# Side-chain swaps in a nanobody against a Flavobacterium response regulator

The nanobody covers a surface of helices and loops on a response regulator from an unclassified Flavobacterium. This surface mixes a cluster of basic side chains with scattered acidic groups and patches of aliphatic and aromatic residues. All structures and binding outcomes here come from computed predictions, not measurements.

Target sequence, possibly a single domain of the protein: NNIQVDLTAGQIFNVLVVDDNSINQLITKKIIEKYNYKCTVVDSGLAALEMLDTLQFDVILMDINMPVMNGFETTRRIRRKGINTSIIALTAFDKEEISEEAIAAGINDILIKPFAPALLVKTINQLIYKVAEGPLV

Starting nanobody sequence: QVQLAETGGGLVQPGGARTLSCAASESITSFSGMGWYRQAPGKPRELVAEIFLDGYTEYGDSLKGRFTISRDNAANTVNLQMNNLAPEDTALYYCNAHRSDGYKTYDYWGQGTQVTVSS

Backbone model:
Amino acid sequence: NNIQVDLTAGQIFNVLVVDDNSINQLITKKIIEKYNYKCTVVDSGLAALEMLDTLQFDVILMDINMPVMNGFETTRRIRRKGINTSIIALTAFDKEEISEEAIAAGINDILIKPFAPALLVKTINQLIYKVAEGPLV
Amino acid sequence: QVQLAETGGGLVQPGGARTLSCAASESITSFSGMGWYRQAPGKPRELVAEIFLDGYTEYGDSLKGRFTISRDNAANTVNLQMNNLAPEDTALYYCNAHRSDGYKTYDYWGQGTQVTVSS
């Protein structure tokens, strides 16, 4: 059951992309901007925490496998700050393997790499407009 | 096996100051972050301060300005300077260190050092 949202209403949403790989950053940014979102990129969990001290976003795309501080630990720190922004985990790990950790960290949805650009955008839309079926899976 | 050892606790007068120190059994630069938590009787453990590998710091509510966390790589310690102490600061103070490995995070805790502010 898909609720249509009129994206021609002129509203532009801000997406934060957290990914330590510069090629992934560029690819994800291109997808996000093609679908009329604003996109800010940081290259680490620590950089994300610093940015969120001063800036707000509508959704966060969080790569999980990052050196120094992984995406789940970054998410826990974001939630500790009282920030409730929806977070989509992007990961190559098996979804079944990581599901418990993702829930505990406060992740709102998981996308397994590789994923189609359309699926990413659909997932973002669902979280921004809060048309999901209810609480966490 | 990672071990953390806290020092610097004890009895202190209201308005006084105290520095807590945490020594680690391995290089403190091997952790993504280190910090201090505290627990008063009957209360949950709460963040006091945390310092990350890149120098970013976080403080518990209302503690910034009175408490300062710092890292001394040469001494291999993380230190908490506490100023203007009040009875409300009485607690068991724990050193914590953490690092990520893949999607997992490993936390290490010291035994704690008691800070008691006389009333």
């Amino acid at each position: 059951n898909n609720i249509q949202v009129d994206l021609t209403a002129g509203q532009i949403f801000n997406v934060l992309v957290v990914d330590d790989n510069s090629i992934n950053q560029l690819i994800t940014k291109k997808i996000i901007e093609k679908y009329n979102y604003k996109c800010t990129v940081v290259d680490s969990g620590l950089a994300a925490l610093e940015m969120l001290d001063t800036l707000q976003f509508d959704v966060i795309l969080m790569d999980i496998n990052m050196p120094v501080m992984n995406g789940f630990e970054t998410t826990r720190r974001i939630r500790r700050k009282g920030i409730n922004t929806s977070i989509i985990a992007l990961t190559a790990f098996d979804k079944e393997e990581i599901s418990e950790e993702a829930i505990a960290a406060g992740i709102n949805d998981i996308l397994i790499k590789p994923f189609a650009p359309a699926l990413l955008v659909k997932t973002i839309n669902q979280l921004i407009y809060k048309v999901a079926e209810g609480p966490l899976v | 096996q990672v071990q953390l050892a806290e020092t610097g606790g004890g009895l202190v007068q209201p308005g006084g100051a105290r520095t807590l120190s945490c020594a680690a059994s391995e290089s403190i630069t091997s952790f993504s972050g280190m910090g201090w938590y505290r627990q008063a009787p009957g209360k949950p453990r709460e963040l006091v301060a945390e310092i990350f590998l890149d120098g970013y710091t976080e403080y518990g509510d209302s503690l910034k300005g009175r408490f300062t966390i710092s890292r001394d790589n040469a001494a291999n310690t993380v230190n908490l300077q506490m100023n203007n102490l009040a009875p409300e600061d009485t607690a068991l103070y724990y050193c914590n260190a953490h690092r990520s490995d893949g999607y997992k995070t490993y936390d290490y805790w010291g035994q704690g050092t008691q800070v008691t502010v006389s009333s």

Numbering is sequential along each chain and follows no antibody scheme. The binder's CDR2 faces target L46 to D53 and the basic R77, R80 and K81, while CDR3 runs past target N70 toward F93 and I98. Every swap is made in the binder, on the best design so far.

## Trial 1: Y56F

Relative to the starting design, Y56F makes the predicted interaction with the target weaker. Binder Y56 lies against target L49, E50 and D53 and hydrogen-bonds to D53 and K81. Phenylalanine lacks the hydroxyl for those bonds and retains only the contact with target E50. The hydroxyl therefore seems to help seat the ring, and tyrosine stays.

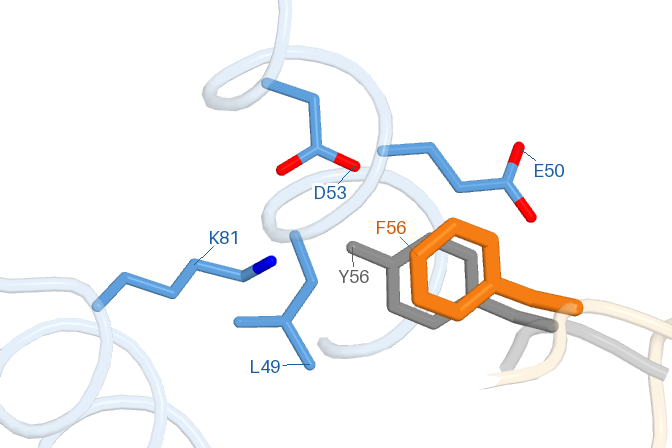
Y56F beside target L49, E50, D53 and K81, with the old side chain gray, the new one orange and target residues blue. Dashes in these pictures mark polar contacts in a single prediction; the text follows the consensus of the predictions, so the two can differ.

## Trial 2: E50Q/F52V/Y56N/Y103V

All told, the E50Q/F52V/Y56N/Y103V variant is predicted to bind far more weakly. It has no reliable bound model and is discarded. Glutamine removes the charge that pairs binder E50 with target R77 and R80. The other swaps strip away aromatic rings, including that of binder Y103, which rests on target F72, F93, E97 and I98. Any of these losses could contribute.

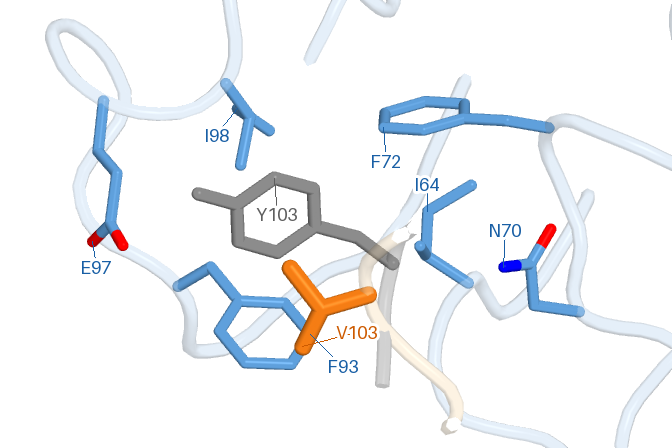
Y103V overlaid on the earlier pose, with target N70, F72, F93, E97 and I98.

## Trial 3: E58L

Computed against the starting design, E58L is strongly negative for binding. Binder E58 forms salt bridges with target R80 and K81, whereas the leucine variant cannot be placed with confidence. A nonpolar side chain probably leaves these basic groups short of a countercharge. The starting design stands.

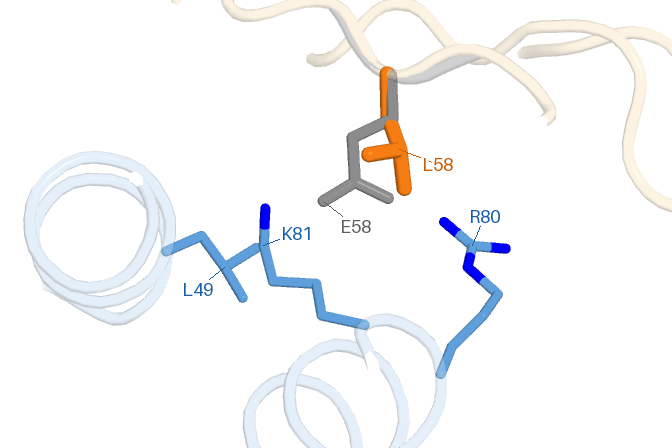
E58L overlaid on the earlier pose, with target L49, R80 and K81.

## Trial 4: D54N/D107S

Relative to the starting design, D54N/D107S strengthens the modelled interaction. Binder D54 touches target L46 but sits near the like charge of target E50. Asparagine keeps the contact and plausibly relieves the repulsion. Elsewhere, binder F52 gains contact with target L49, and binder S32 loses its hydrogen bond to the backbone of target V68. Binder position 107 has no persistent contact before or after, though its share of the gain cannot be separated. Both swaps are carried forward.

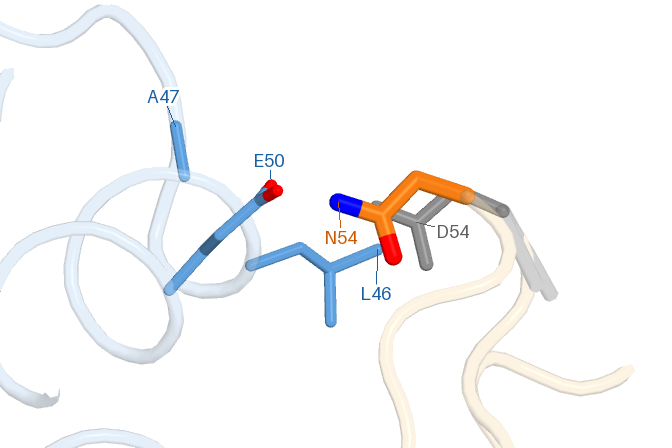
D54N beside target L46, A47 and E50.

## Trial 5: L53F

Overall, the L53F variant is expected to bind much more weakly than the best design so far. Leucine and phenylalanine both touch target V68, but the neighboring binder F52 loses its contact with target L49. The larger ring may disturb the seating of CDR2, although this modest change in contacts hardly explains so large a drop. Leucine stays.

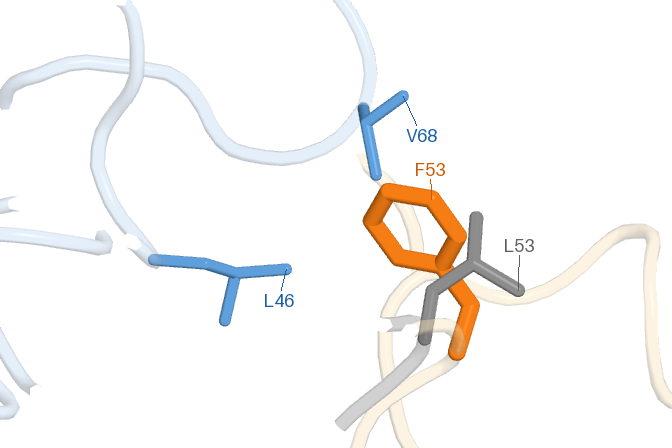
L53F beside target L46 and V68.

## Trial 6: S32V/E58W/Y103M/T105R

For S32V/E58W/Y103M/T105R, the computed outcome is strongly negative. No dependable bound arrangement emerges, and the swaps are dropped. They alter a CDR1 serine touching target V68 and M69, remove the acid facing target R80 and K81, and take away the ring against target F72 and F93. Arginine at binder 105 could in principle pair with target E73, but is much longer than the threonine bonded there. The separate effects are unresolved.

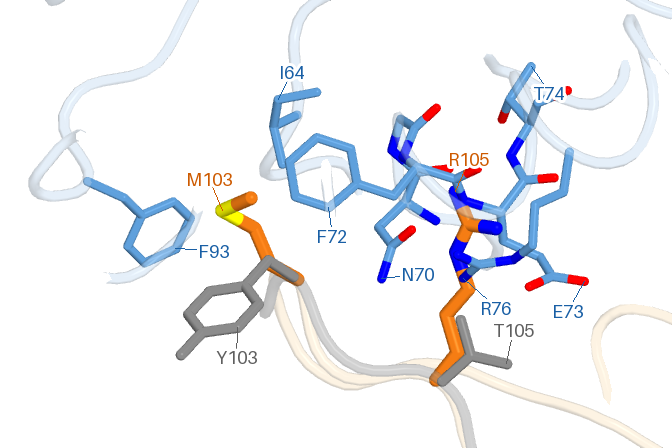
T105R and Y103M overlaid on the earlier pose, with target N70, F72, E73, R76 and F93.

## Trial 7: E58D

Relative to the best design so far, E58D leaves the predicted interaction about as strong as before. The shorter acid keeps the salt bridge to target R80 and loses its contacts with K81. It also no longer lies near the like charge of target D53. Pairing with target R80 appears sufficient here, but the swap is not adopted.

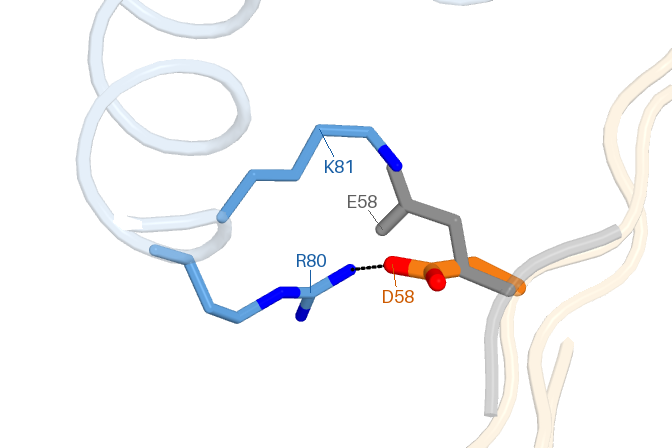
E58D beside target R80 and K81.

## Trial 8: T105S

All told, the T105S variant is predicted to bind more strongly. In CDR3, binder T105 both presses against target E73 and hydrogen-bonds to it, while serine keeps just the hydrogen bond in this model. Losing the methyl group may let the hydroxyl settle more comfortably, though no new contact accounts for the gain. T105S joins the best design so far.

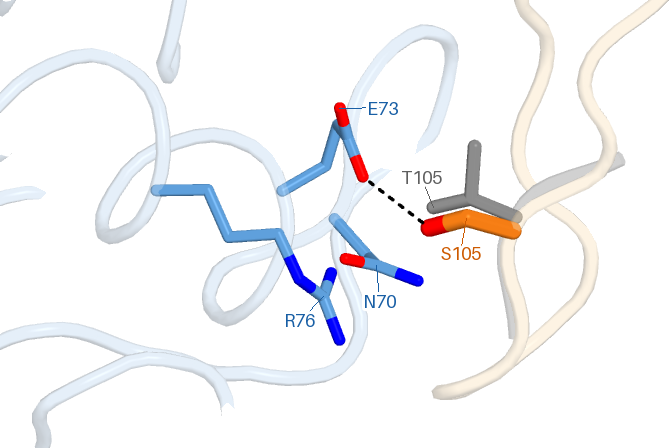
T105S beside target N70, E73 and R76.

## Trial 9: T29S/E58D

Computed against the best design so far, T29S/E58D is essentially flat for binding. Binder position 29, in CDR1, makes no lasting target contact as either residue. Aspartate at binder 58 again holds target R80 and releases K81. Neither swap is kept.

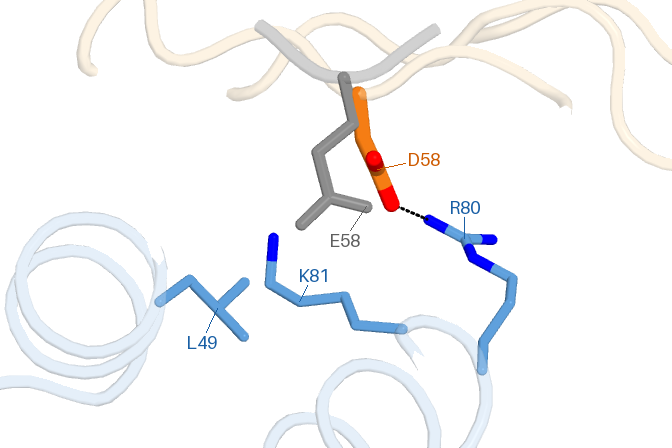
E58D beside target L49, R80 and K81.

## Trial 10: Y56D/S100N

Relative to the best design so far, Y56D/S100N makes the predicted interaction far weaker. The variant's placement is uncertain, and it is set aside. Aspartate at binder 56 removes the ring and would bring negative charge toward target E50 and D53. Binder S100 fits against target M69 and N70 and bonds to the N70 backbone, where asparagine may be too large. Either swap could be responsible.

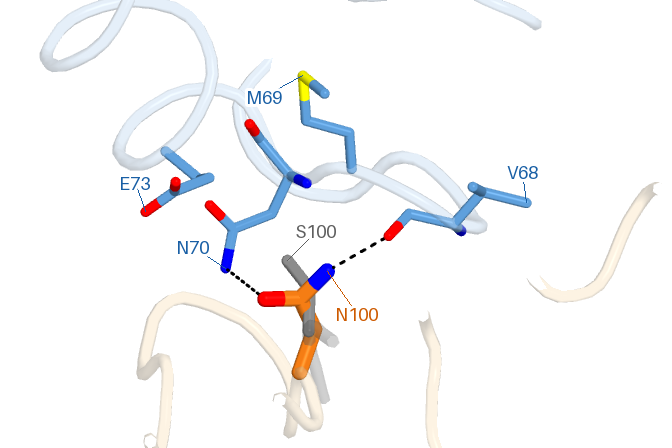
S100N with target V68, M69, N70 and E73.

## Trial 11: Y103N

Overall, the Y103N variant is expected to bind far more weakly. Binder Y103 spreads over target F72, F93, E97 and I98, hydrogen-bonds to E97, and bonds through its backbone to target N70. With asparagine, no convincing complex is found. A small polar amide probably cannot cover this largely hydrophobic patch, and tyrosine is retained.

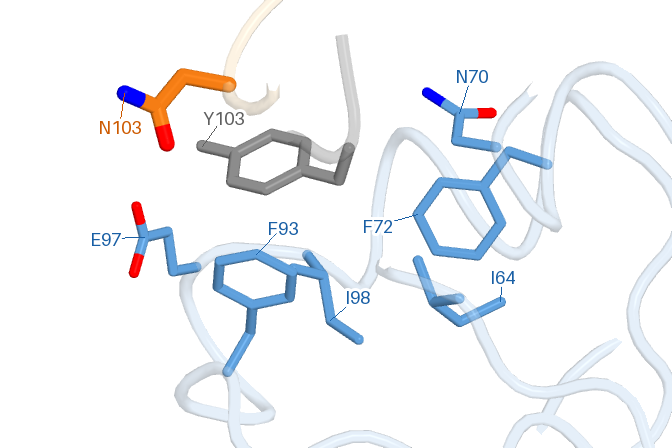
Y103N overlaid on the earlier pose, with target N70, F72, F93, E97 and I98.

## Trial 12: E58D

Computed on the design that now carries T105S, E58D is about neutral for binding. Glutamate reaches target R80 and K81, whereas aspartate reaches only R80. Together with E58L, this suggests that charge matters more than length at this position. The best design so far is unchanged.

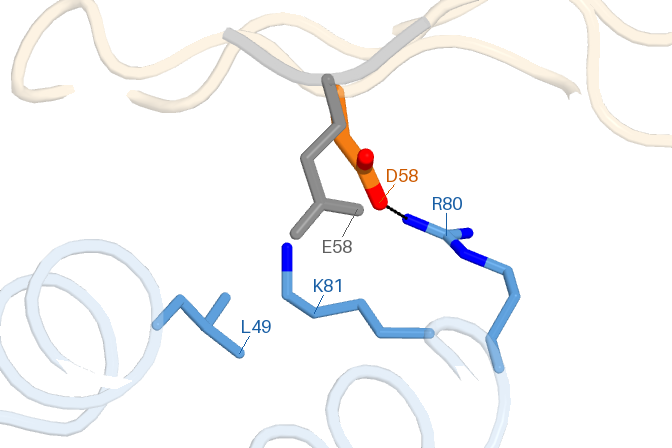
E58D with target L49, R80 and K81.

## Trial 13: S32L/F52V/N54A/Y103I

Relative to the best design so far, S32L/F52V/N54A/Y103I greatly weakens the modelled interaction. The variant lacks a trustworthy bound structure and is dropped. Binder F52 spans target L46, L49, M69 and R77, and binder Y103 covers the patch around target F93, so branched aliphatic residues may be poor substitutes for flat rings. Added bulk beside target V68 and a shorter side chain beside target L46 could also contribute.

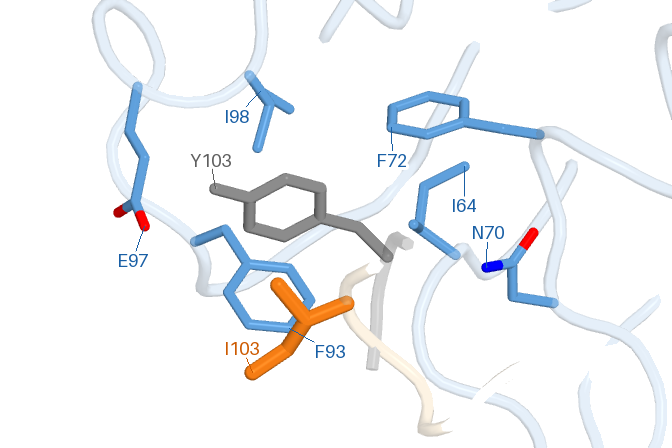
Y103I overlaid on the earlier pose, with target N70, F72, F93, E97 and I98.

## Trial 14: R99Y

All told, the R99Y variant is predicted to bind much more weakly. Binder R99 has no stable contact with the target, yet the tyrosine variant cannot be positioned reliably. The contacts do not explain this result. Arginine might support the shape of CDR3 or supply useful charge, and it stays.

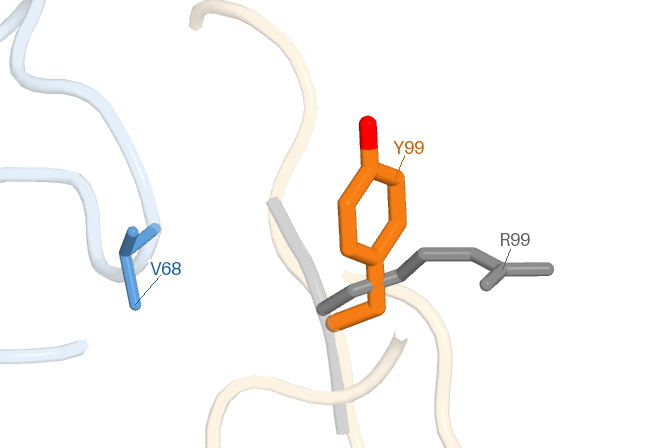
R99Y with target V68.

## Trial 15: F52I

Computed against the best design so far, F52I is strongly unfavorable for binding. The phenyl ring touches target L46, L49, M69 and R77, but isoleucine reaches only L46. Binder Y56 also loses its packing against target L49 and E50, as does binder L47 against target R80. New hydrogen bonds from binder S32 and S100 to target E73 do not compensate. The ring appears to organize the surrounding interface and is retained.

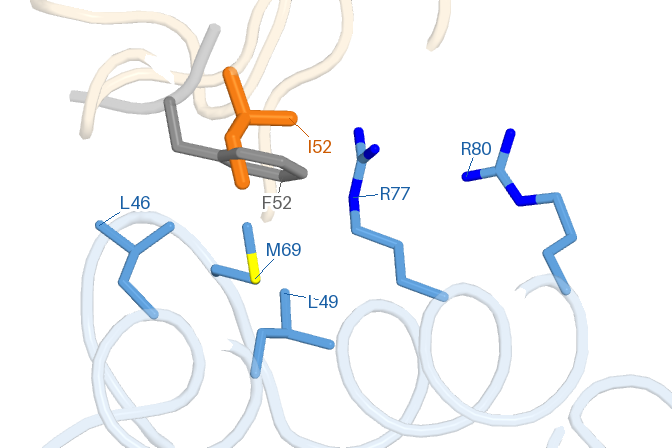
F52I beside target L46, L49, M69, R77 and R80.

## Trial 16: Y56N/K104S

Relative to the best design so far, Y56N/K104S makes the expected interaction far weaker. No binding geometry is well supported, and both swaps are rejected. Binder K104 bonds to target N70 through its backbone, which serine could also do. Asparagine, however, lacks the ring and reach with which binder Y56 engages target L49, E50, D53 and K81. That makes Y56N the likelier cause, although it is not tested alone.

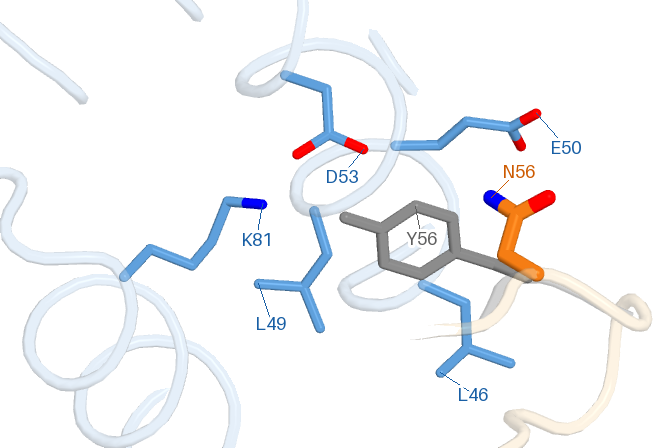
Y56N overlaid on the earlier pose, with target L46, L49, E50, D53 and K81.

## Trial 17: T57K/E58D/H98S/D101R

All told, the T57K/E58D/H98S/D101R variant is predicted to bind more strongly. Binder D58 keeps the salt bridge to target R80, and binder S98 preserves the hydrogen bond to target R77 without histidine's packing. Binder positions 57 and 101 have no sustained contact before or after. Their added positive charge may suit the target's acidic groups at a distance, but the contacts do not explain the gain. E58D alone is neutral, which points to the other swaps or their combination. All four are carried forward.

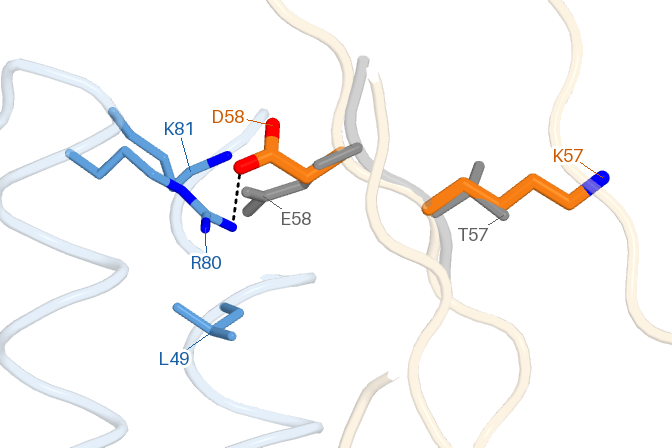
E58D and T57K with target L49, R80 and K81.

## The resulting design

The best design overall carries D54N/T57K/E58D/H98S/D101R/T105S/D107S. Its interface is modelled with confidence, and its predicted binding is far stronger than that of the starting nanobody.

Final sequence: QVQLAETGGGLVQPGGARTLSCAASESITSFSGMGWYRQAPGKPRELVAEIFLNGYKDYGDSLKGRFTISRDNAANTVNLQMNNLAPEDTALYYCNASRSRGYKSYSYWGQGTQVTVSS

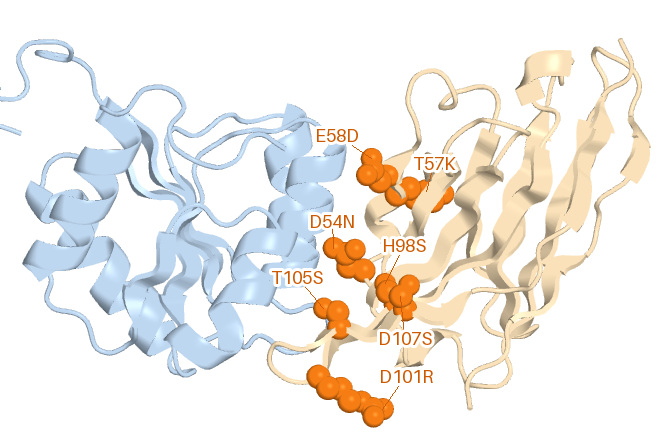
The whole final complex, with the target pale blue, the binder pale orange and side chains that differ from the start as orange spheres.

## What this target wants from a binder

The predictions favor an interface built on aromatic side chains. Binder F52 covers target L46, L49 and M69, binder Y56 directs its hydroxyl to target D53 and K81, and binder Y103 lies across target F72, F93 and I98. At the basic cluster, they favor an acid of either length at binder 58 to pair with target R80. Binder E50 also pairs with target R77 and R80, although its contribution is never isolated.

Small hydroxyl side chains suit the polar contacts of CDR3. Serine is preferred to threonine at binder 105, facing target E73, and the best design also uses serines at 98 and 100 to bond to target R77 and N70. A neutral residue at binder 54, near target E50, and a more positive overall charge both accompany predicted gains, though only in combined swaps.

The predictions argue against replacing the aromatic residues with smaller ones, removing the hydroxyl of binder Y56, making binder 58 nonpolar, or enlarging binder L53 to phenylalanine. They also favor arginine over tyrosine at binder 99, so a position without direct target contact is not necessarily free to change.